User: The target is an Hpt domain-containing protein from Roseinatronobacter.

Target sequence: MIAQLYEETRLDELLSLGGAELRDHFLADIQRCQAQLTQSMTFAASDQRQGLEQSRRVLHELRGISLTIGAAPLVKLCAEAEAYCDMGSLQDVIDRHADILTMCAALSDRISAHSAGLS

Starting binder: SRYVILIILKTLLKRGKAEKAAKWIAKNFPELTTDEFKEILEQLIEDFGGSEEAIEFAEDALKYFKEEKKRRQ

A model of the two together, with the target as the first chain:
């Protein structure tokens, strides 16, 4: 059974209230977190301690965004990866990286497709 | 989470939607206390330099947040 990626009603309500400005703000934040996570994971190959710490901070931010918009599977995945960063378990973070990026892309597509209300 | 709530409030201040913002936040963050929400609203006012618009928005938002919290008890 595939869990729903986000609470459709919660996200739709929020985007209808905030319009294009809020939509664009969330898109930018999610896209920035994706880029920063890829960058810090790449850096971890050169400096594992620092790369994992940078990755942890990005995952924490992404978890907060996900929680606000109701993207529960992404919240869970970010929390797991964040915990592995704290444990120094680079491979476990790597193992989750692609799924995190996939969920971010899906969320961004959904947000981008939302018709920002001109009320 | 507080940071994202603040961003939501800043955006909705510009759109004049204090009631809907407050009710949405009360609905979706049931663990957020009135005191905590008030602290976020104080930060909002400060971020807007104490403008009359921000103060009015915050007063309205706090009123509706309290009403919605009571309704959901």
């Amino acid at each position: 059974m595939i869990a729903q990626l986000y609470e459709e009603t919660r996200l739709d309500e929020l985007l209808s209230l905030g319009g294009a400005e809020l939509r664009d703000h969330f898109l930018a934040d999610i896209q920035r977190c994706q880029a920063q996570l890829t960058q810090s994971m790449t850096f971890a190959a050169s400096d594992q301690r620092q790369g994992l710490e940078q990755s942890r901070r990005v995952l924490h931010e992404l978890r907060g965004i996900s929680l606000t918009i109701g993207a529960a599977p992404l919240v869970k995945l970010c929390a797991e990866a964040e915990a592995y960063c704290d444990m120094g378990s680079l491979q476990d973070v790597i193992d989750r990286h692609a799924d995190i990026l996939t969920m971010c892309a899906a969320l961004s597509d959904r947000i981008s497709a939302h018709s920002a209300g001109l009320s | 989470s507080r940071y994202v709530i603040l961003i939501i409030l800043k955006t909705l201040l510009k759109r004049g939607k204090a009631e809907k913002a407050a009710k949405w936040i009360a609905k979706n963050f049931p663990e957020l206390t009135t005191d905590e929400f008030k602290e976020i609203l104080e930060q909002l006012i400060e971020d807007f330099g104490g403008s009359e618009e921000a103060i009015e928005f915050a007063e309205d938002a706090l009123k509706y947040f309290k009403e919605e919290k009571k309704r959901r008890q």

Model: All structures and binding outcomes discussed here are computed rather than measured.

User: Can you tell me whether the binder change E56K damages the interface?

Model: No, predicted binding holds. Position 56, in the binder's fourth helix, makes no lasting target contact as glutamate or lysine, which probably explains why reversing its charge matters little. The starting design remains the incumbent.

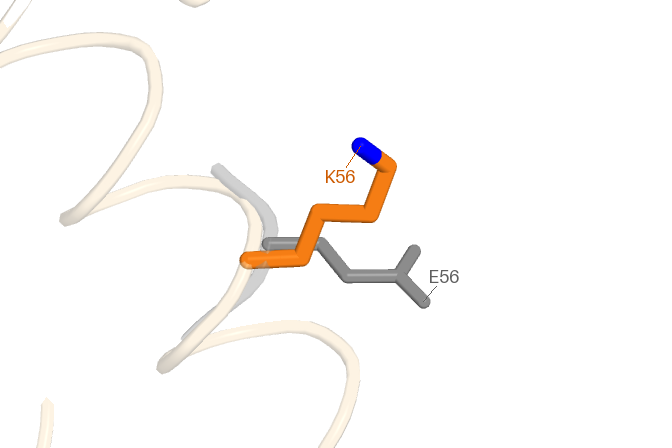
E56K, with the old side chain gray and the new one orange; target residues, otherwise blue, are too distant to appear. Each close-up shows one of several predicted models, with close polar atoms joined by dashes; the text follows the consensus of the predictions, so the two can differ.

User: Is it correct to say that the R15L mutant outperforms the incumbent?

Model: No, predicted performance is on par. Arg15, in the binder's first helix, hydrogen-bonds to the backbone of target Leu17 and rests against target Gly18. Leucine keeps only the Gly18 contact, at no apparent cost. Arg15 stays.

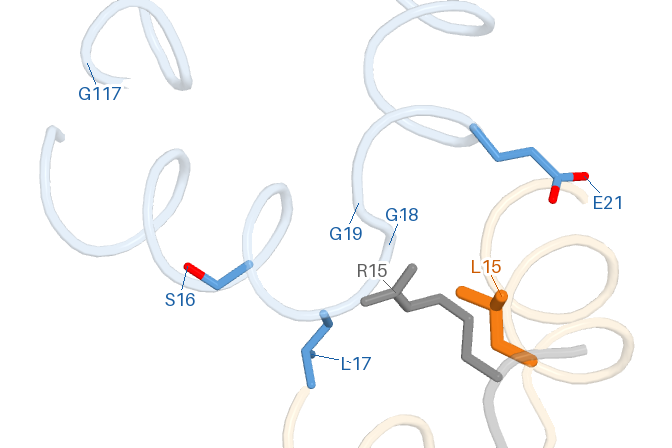
R15L beside target Ser16, Leu17, Gly18 and Gly19.

User: Does R15E bind more tightly than the incumbent?

Model: No, about as tightly, by prediction. Glutamate gives up both of arginine's contacts and forms no stable replacement, suggesting that the starting binder depends little on them. The change is set aside.

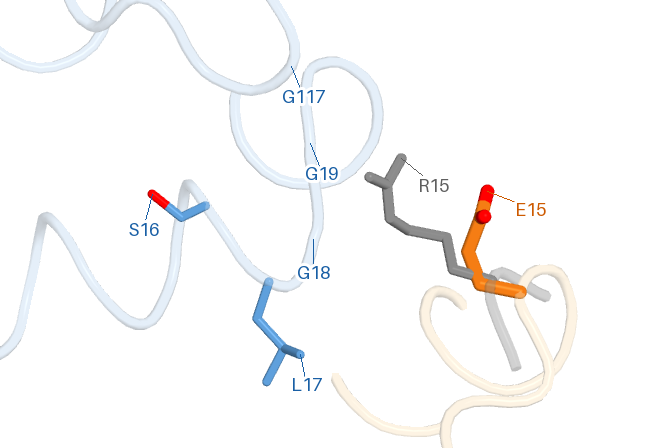
R15E with target Ser16, Leu17, Gly18 and Gly19.

User: Any binding benefit from V4N?

Model: Yes, a large predicted benefit. Val4, in the binder's first helix, lies against target Phe26 and Thr68. Asparagine sits against target Ile65 and Thr68, and hydrogen-bonds to Thr68 and the Gly64 backbone. Its short amide seems to satisfy polar groups that valine cannot. Binder Ile8 also gains contact with target Leu22, and binder Arg15 packs against target Leu17. This mutant becomes the incumbent.

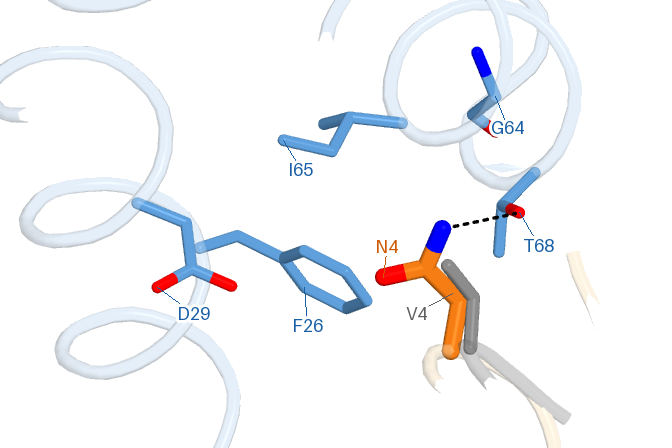
V4N among target Phe26, Asp29, Gly64, Ile65 and Thr68.

User: Does Y3V favour binding or disfavour it?

Model: Neither, the predictions suggest. Tyr3, in the binder's first helix, only grazes target His25 and Asp29, and valine has no persistent contact. There is apparently little to lose here, and the incumbent stands.

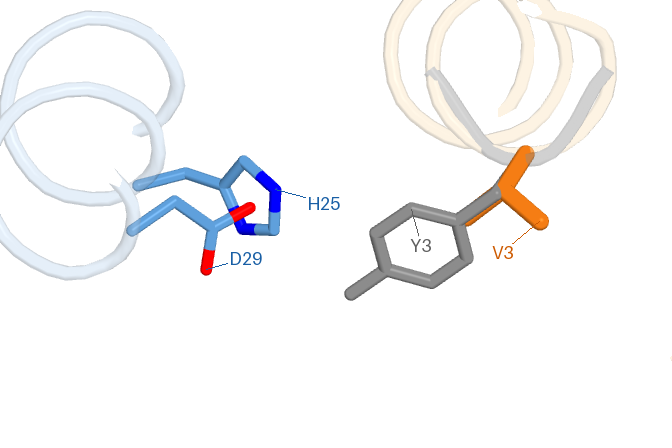
Y3V near target His25 and Asp29.

User: Where does N28D stand relative to the incumbent?

Model: Behind it in predicted binding. Asn28, in the binder's second helix, leans on target Arg10. Aspartate keeps that contact and adds a backbone hydrogen bond to Arg10, but brings a negative charge close to target Glu13. Repulsion may outweigh both that bond and a new contact between binder Ile8 and target Phe26. Asn28 stays.

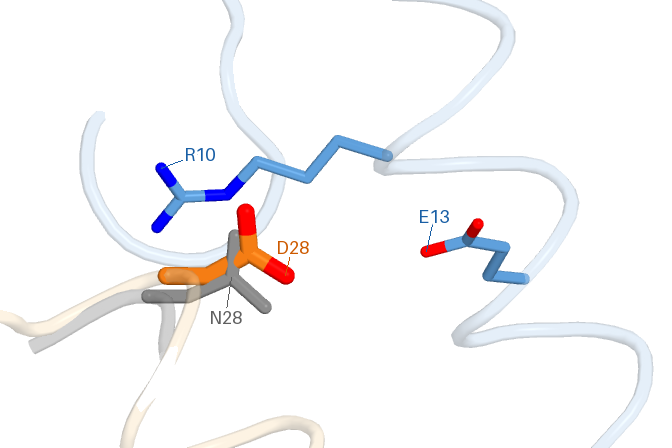
N28D with target Arg10 and Glu13.

User: Can you tell me whether W24V damages the interface?

Model: Yes, binding is predicted to suffer greatly. Trp24, in the binder's second helix, spans target Arg10, Leu14 and Leu17, whereas valine reaches only Leu17. The broad ring probably buries surface that a small side chain leaves exposed. A new hydrogen bond from binder Asn28 to target Glu13 does not compensate, so Trp24 is kept.

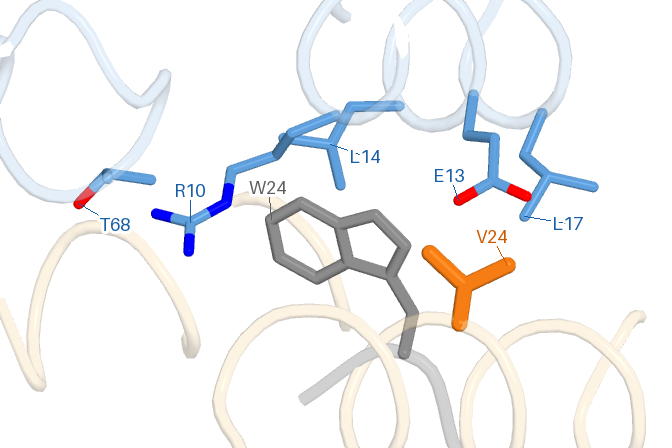
W24V facing target Arg10, Glu13, Leu14 and Leu17.

User: Is it correct that I8A outperforms the incumbent?

Model: No, it is predicted to underperform by a wide margin. Ile8, in the binder's first helix, nestles against target Leu14 and Leu22, while alanine retains only Leu22. Binder Asn4 also loses its hydrogen bond to target Thr68, though it gains packing against Gly64. Isoleucine's bulk may both fill this hydrophobic patch and steady its neighbours. Ile8 stays.

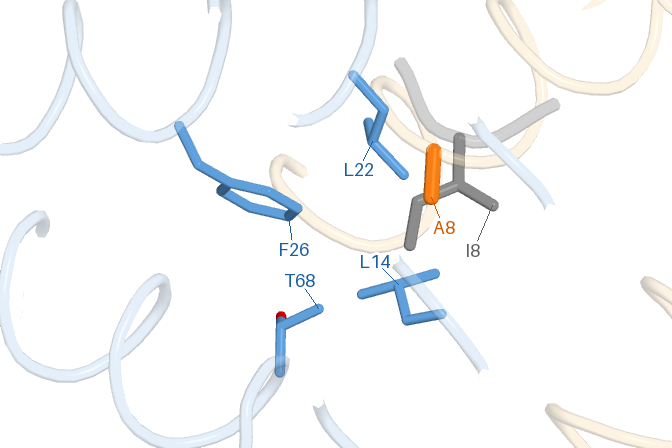
I8A among target Leu14, Leu22, Phe26 and Thr68.

User: Does R15I bind more tightly than the incumbent?

Model: No, less tightly, as modelled, so Arg15 remains. Arginine contacts target Leu17 and Gly18 and bonds to the Leu17 backbone. Isoleucine merely brushes Leu17, although binder Ile8 picks up target Phe26. Since leucine and glutamate are tolerated here in the starting binder, the lost contacts alone do not explain the decline.

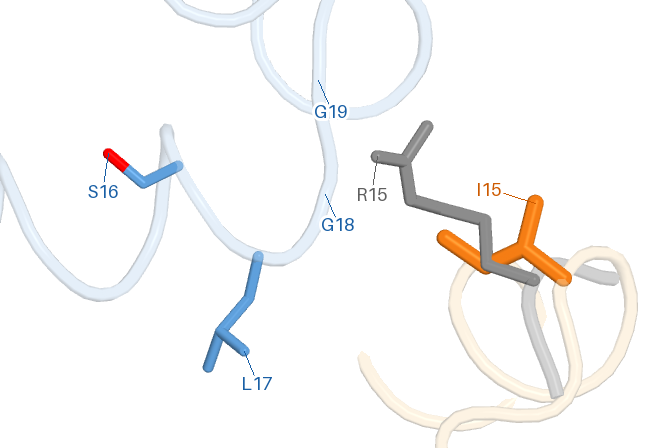
R15I alongside target Ser16, Leu17, Gly18 and Gly19.

User: Any benefit from N4Q?

Model: None; it is a predicted liability. Glutamine still lies against target Ile65 and Thr68, but trades the hydrogen bonds with Gly64 and Thr68 for one with target Asp29. The extra methylene seems to carry the amide away from its better partners. Binder Arg15 also loses its packing against target Leu17. Asn4 is retained.

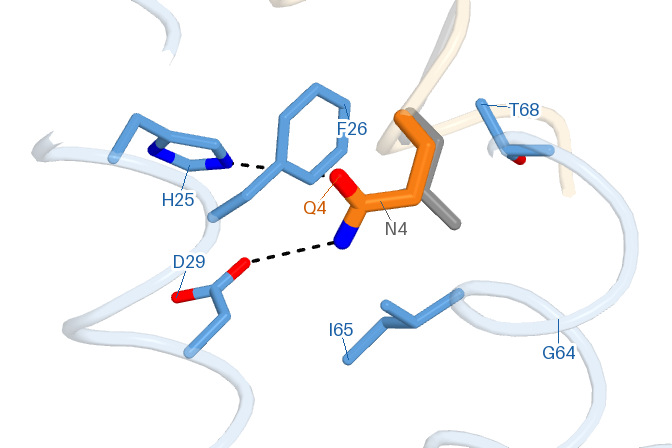
N4Q with target Asp29, Gly64, Ile65 and Thr68.

User: Does L12A favour binding or disfavour it?

Model: It favours it, according to the predictions. Leu12, in the binder's first helix, presses against target Leu17, while alanine only skims Leu17 and Gly18. Binder Arg15 and the loop residue Lys17 now hydrogen-bond to the backbone of target Ser16, and Arg15 reaches target Gly19.

In exchange, binder Arg15 and Lys20 stop packing against target Leu17, and binder Lys27 loses its salt bridge with target Glu13. Removing bulk plausibly lets the neighbouring residues settle against the target's backbone. V4N/L12A becomes the incumbent.

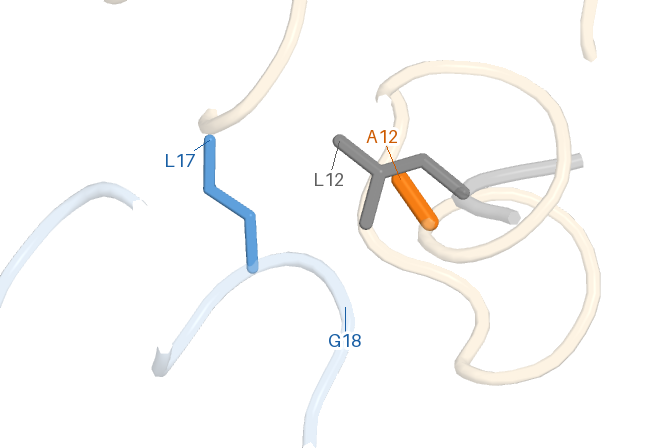
L12A next to target Leu17 and Gly18.

User: Where does N4Q stand when made on this incumbent?

Model: Behind it in predicted binding. Glutamine again replaces the hydrogen bonds to target Gly64 and Thr68 with one to Asp29. It adds contact with target Ile65, and binder Trp24 gains a hydrogen bond to target Glu13, yet the shorter amide still appears to fit better. Asn4 stays.

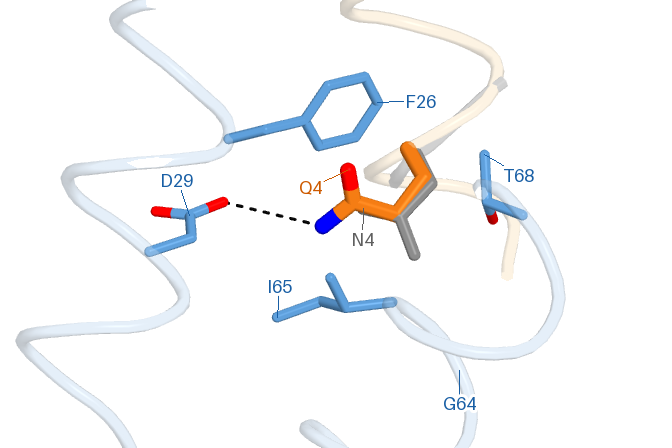
N4Q amid target Phe26, Asp29, Gly64, Ile65 and Thr68.

User: Can you tell me whether A12K damages the interface?

Model: Yes, predicted binding suffers severely. Like alanine, lysine hardly meets target Leu17, but its neighbours' contacts shift. Binder Arg15 loses target Gly19, and binder Lys17 loses both its bond to target Ser16 and its contact with Leu17. Binder Trp24 and Lys27 gain polar links to target Glu13 without making up the difference. The long side chain probably disrupts the close fit, and Ala12 is kept.

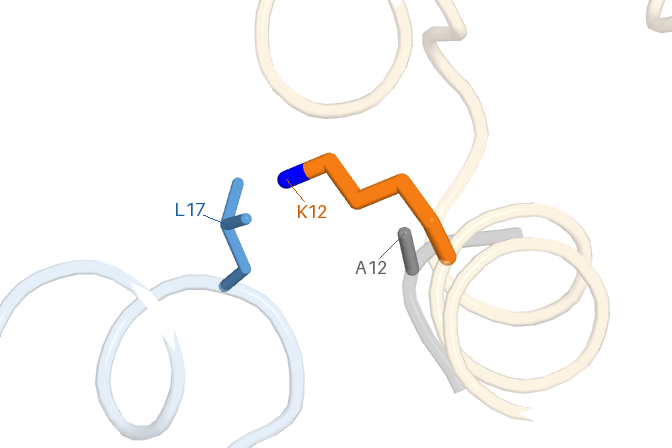
A12K beside target Leu17.

User: Is it correct that A12H outperforms the incumbent?

Model: No, its predicted binding is far worse. Alanine sits lightly by target Leu17 and Gly18, but the histidine mutant cannot be placed reliably on the target, so contacts cannot explain the result. Crowding would be consistent with leucine and lysine also trailing alanine. The incumbent stands.

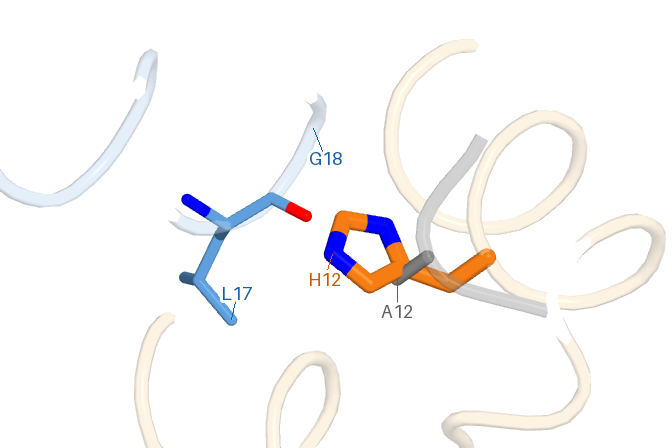
A12H with target Leu17 and Gly18.

User: Does I8Q bind more tightly than the incumbent?

Model: No, it is expected to bind much less tightly. Glutamine keeps target Leu14 but loses Leu22. Binder Asn4 loses its bond to target Thr68, and binder Ala21 its contact with target Leu17. New links from binder Lys20 to target Leu17 and binder Trp24 to target Glu13 do not offset this. Together with I8A, this suggests the site needs both bulk and hydrophobicity. Ile8 remains.

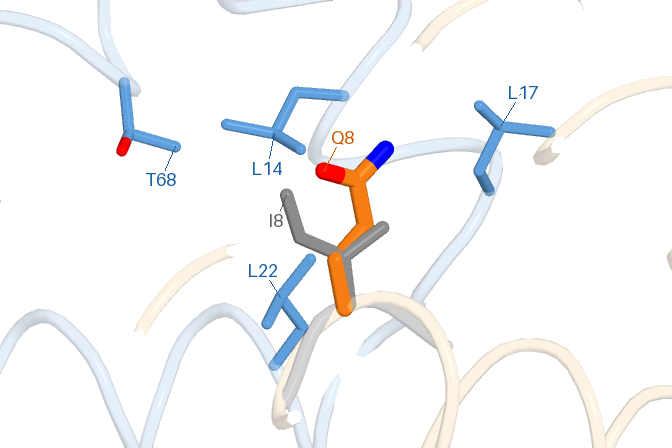
I8Q among target Leu14, Leu17, Leu22 and Thr68.

User: Any benefit from N28A?

Model: No predicted benefit, and no harm. Binder Asn28 rests on target Arg10 and hydrogen-bonds to it, while alanine makes just a backbone hydrogen bond to that residue. The amide seems dispensable, which supports charge as the trouble with aspartate. The incumbent is unchanged.

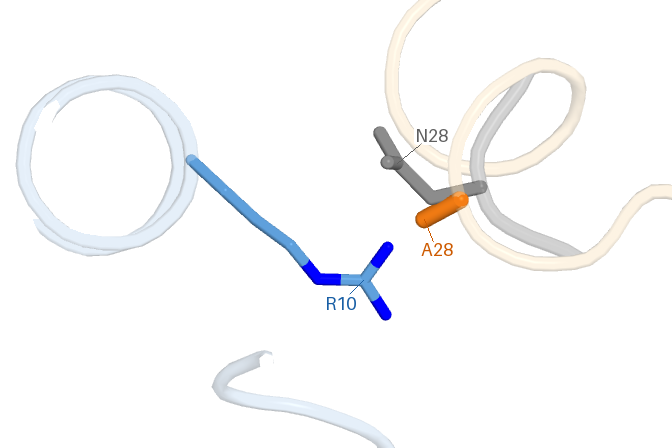
N28A near target Arg10.

User: Which design is best overall?

Model: V4N/L12A, which has a confidently modelled interface and far better predicted binding than the starting binder.

Its sequence: SRYNILIILKTALKRGKAEKAAKWIAKNFPELTTDEFKEILEQLIEDFGGSEEAIEFAEDALKYFKEEKKRRQ

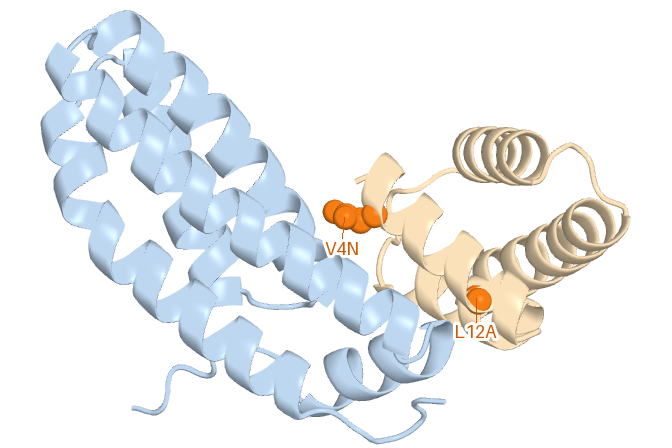
The final complex, with the target pale blue, the binder pale orange and the V4N/L12A side chains as orange spheres.

User: What does this target want from a binder?

Model: The predictions favour a hydrophobic centre flanked by hydrogen bonds. Binder position 8 suits a bulky nonpolar side chain, such as isoleucine, against target Leu14 and Leu22. Position 24 suits tryptophan's broad ring across target Arg10, Glu13, Leu14 and Leu17. On one flank, binder Asn4 offers a short amide to target Gly64 and Thr68. On the other, the small binder Ala12 appears to let Arg15 and Lys17 reach the backbone of target Ser16.

The predictions argue against shrinking binder positions 8 or 24, a polar residue at 8, a longer amide at 4, bulk at 12, isoleucine at 15, and a negative charge at 28 beside target Glu13.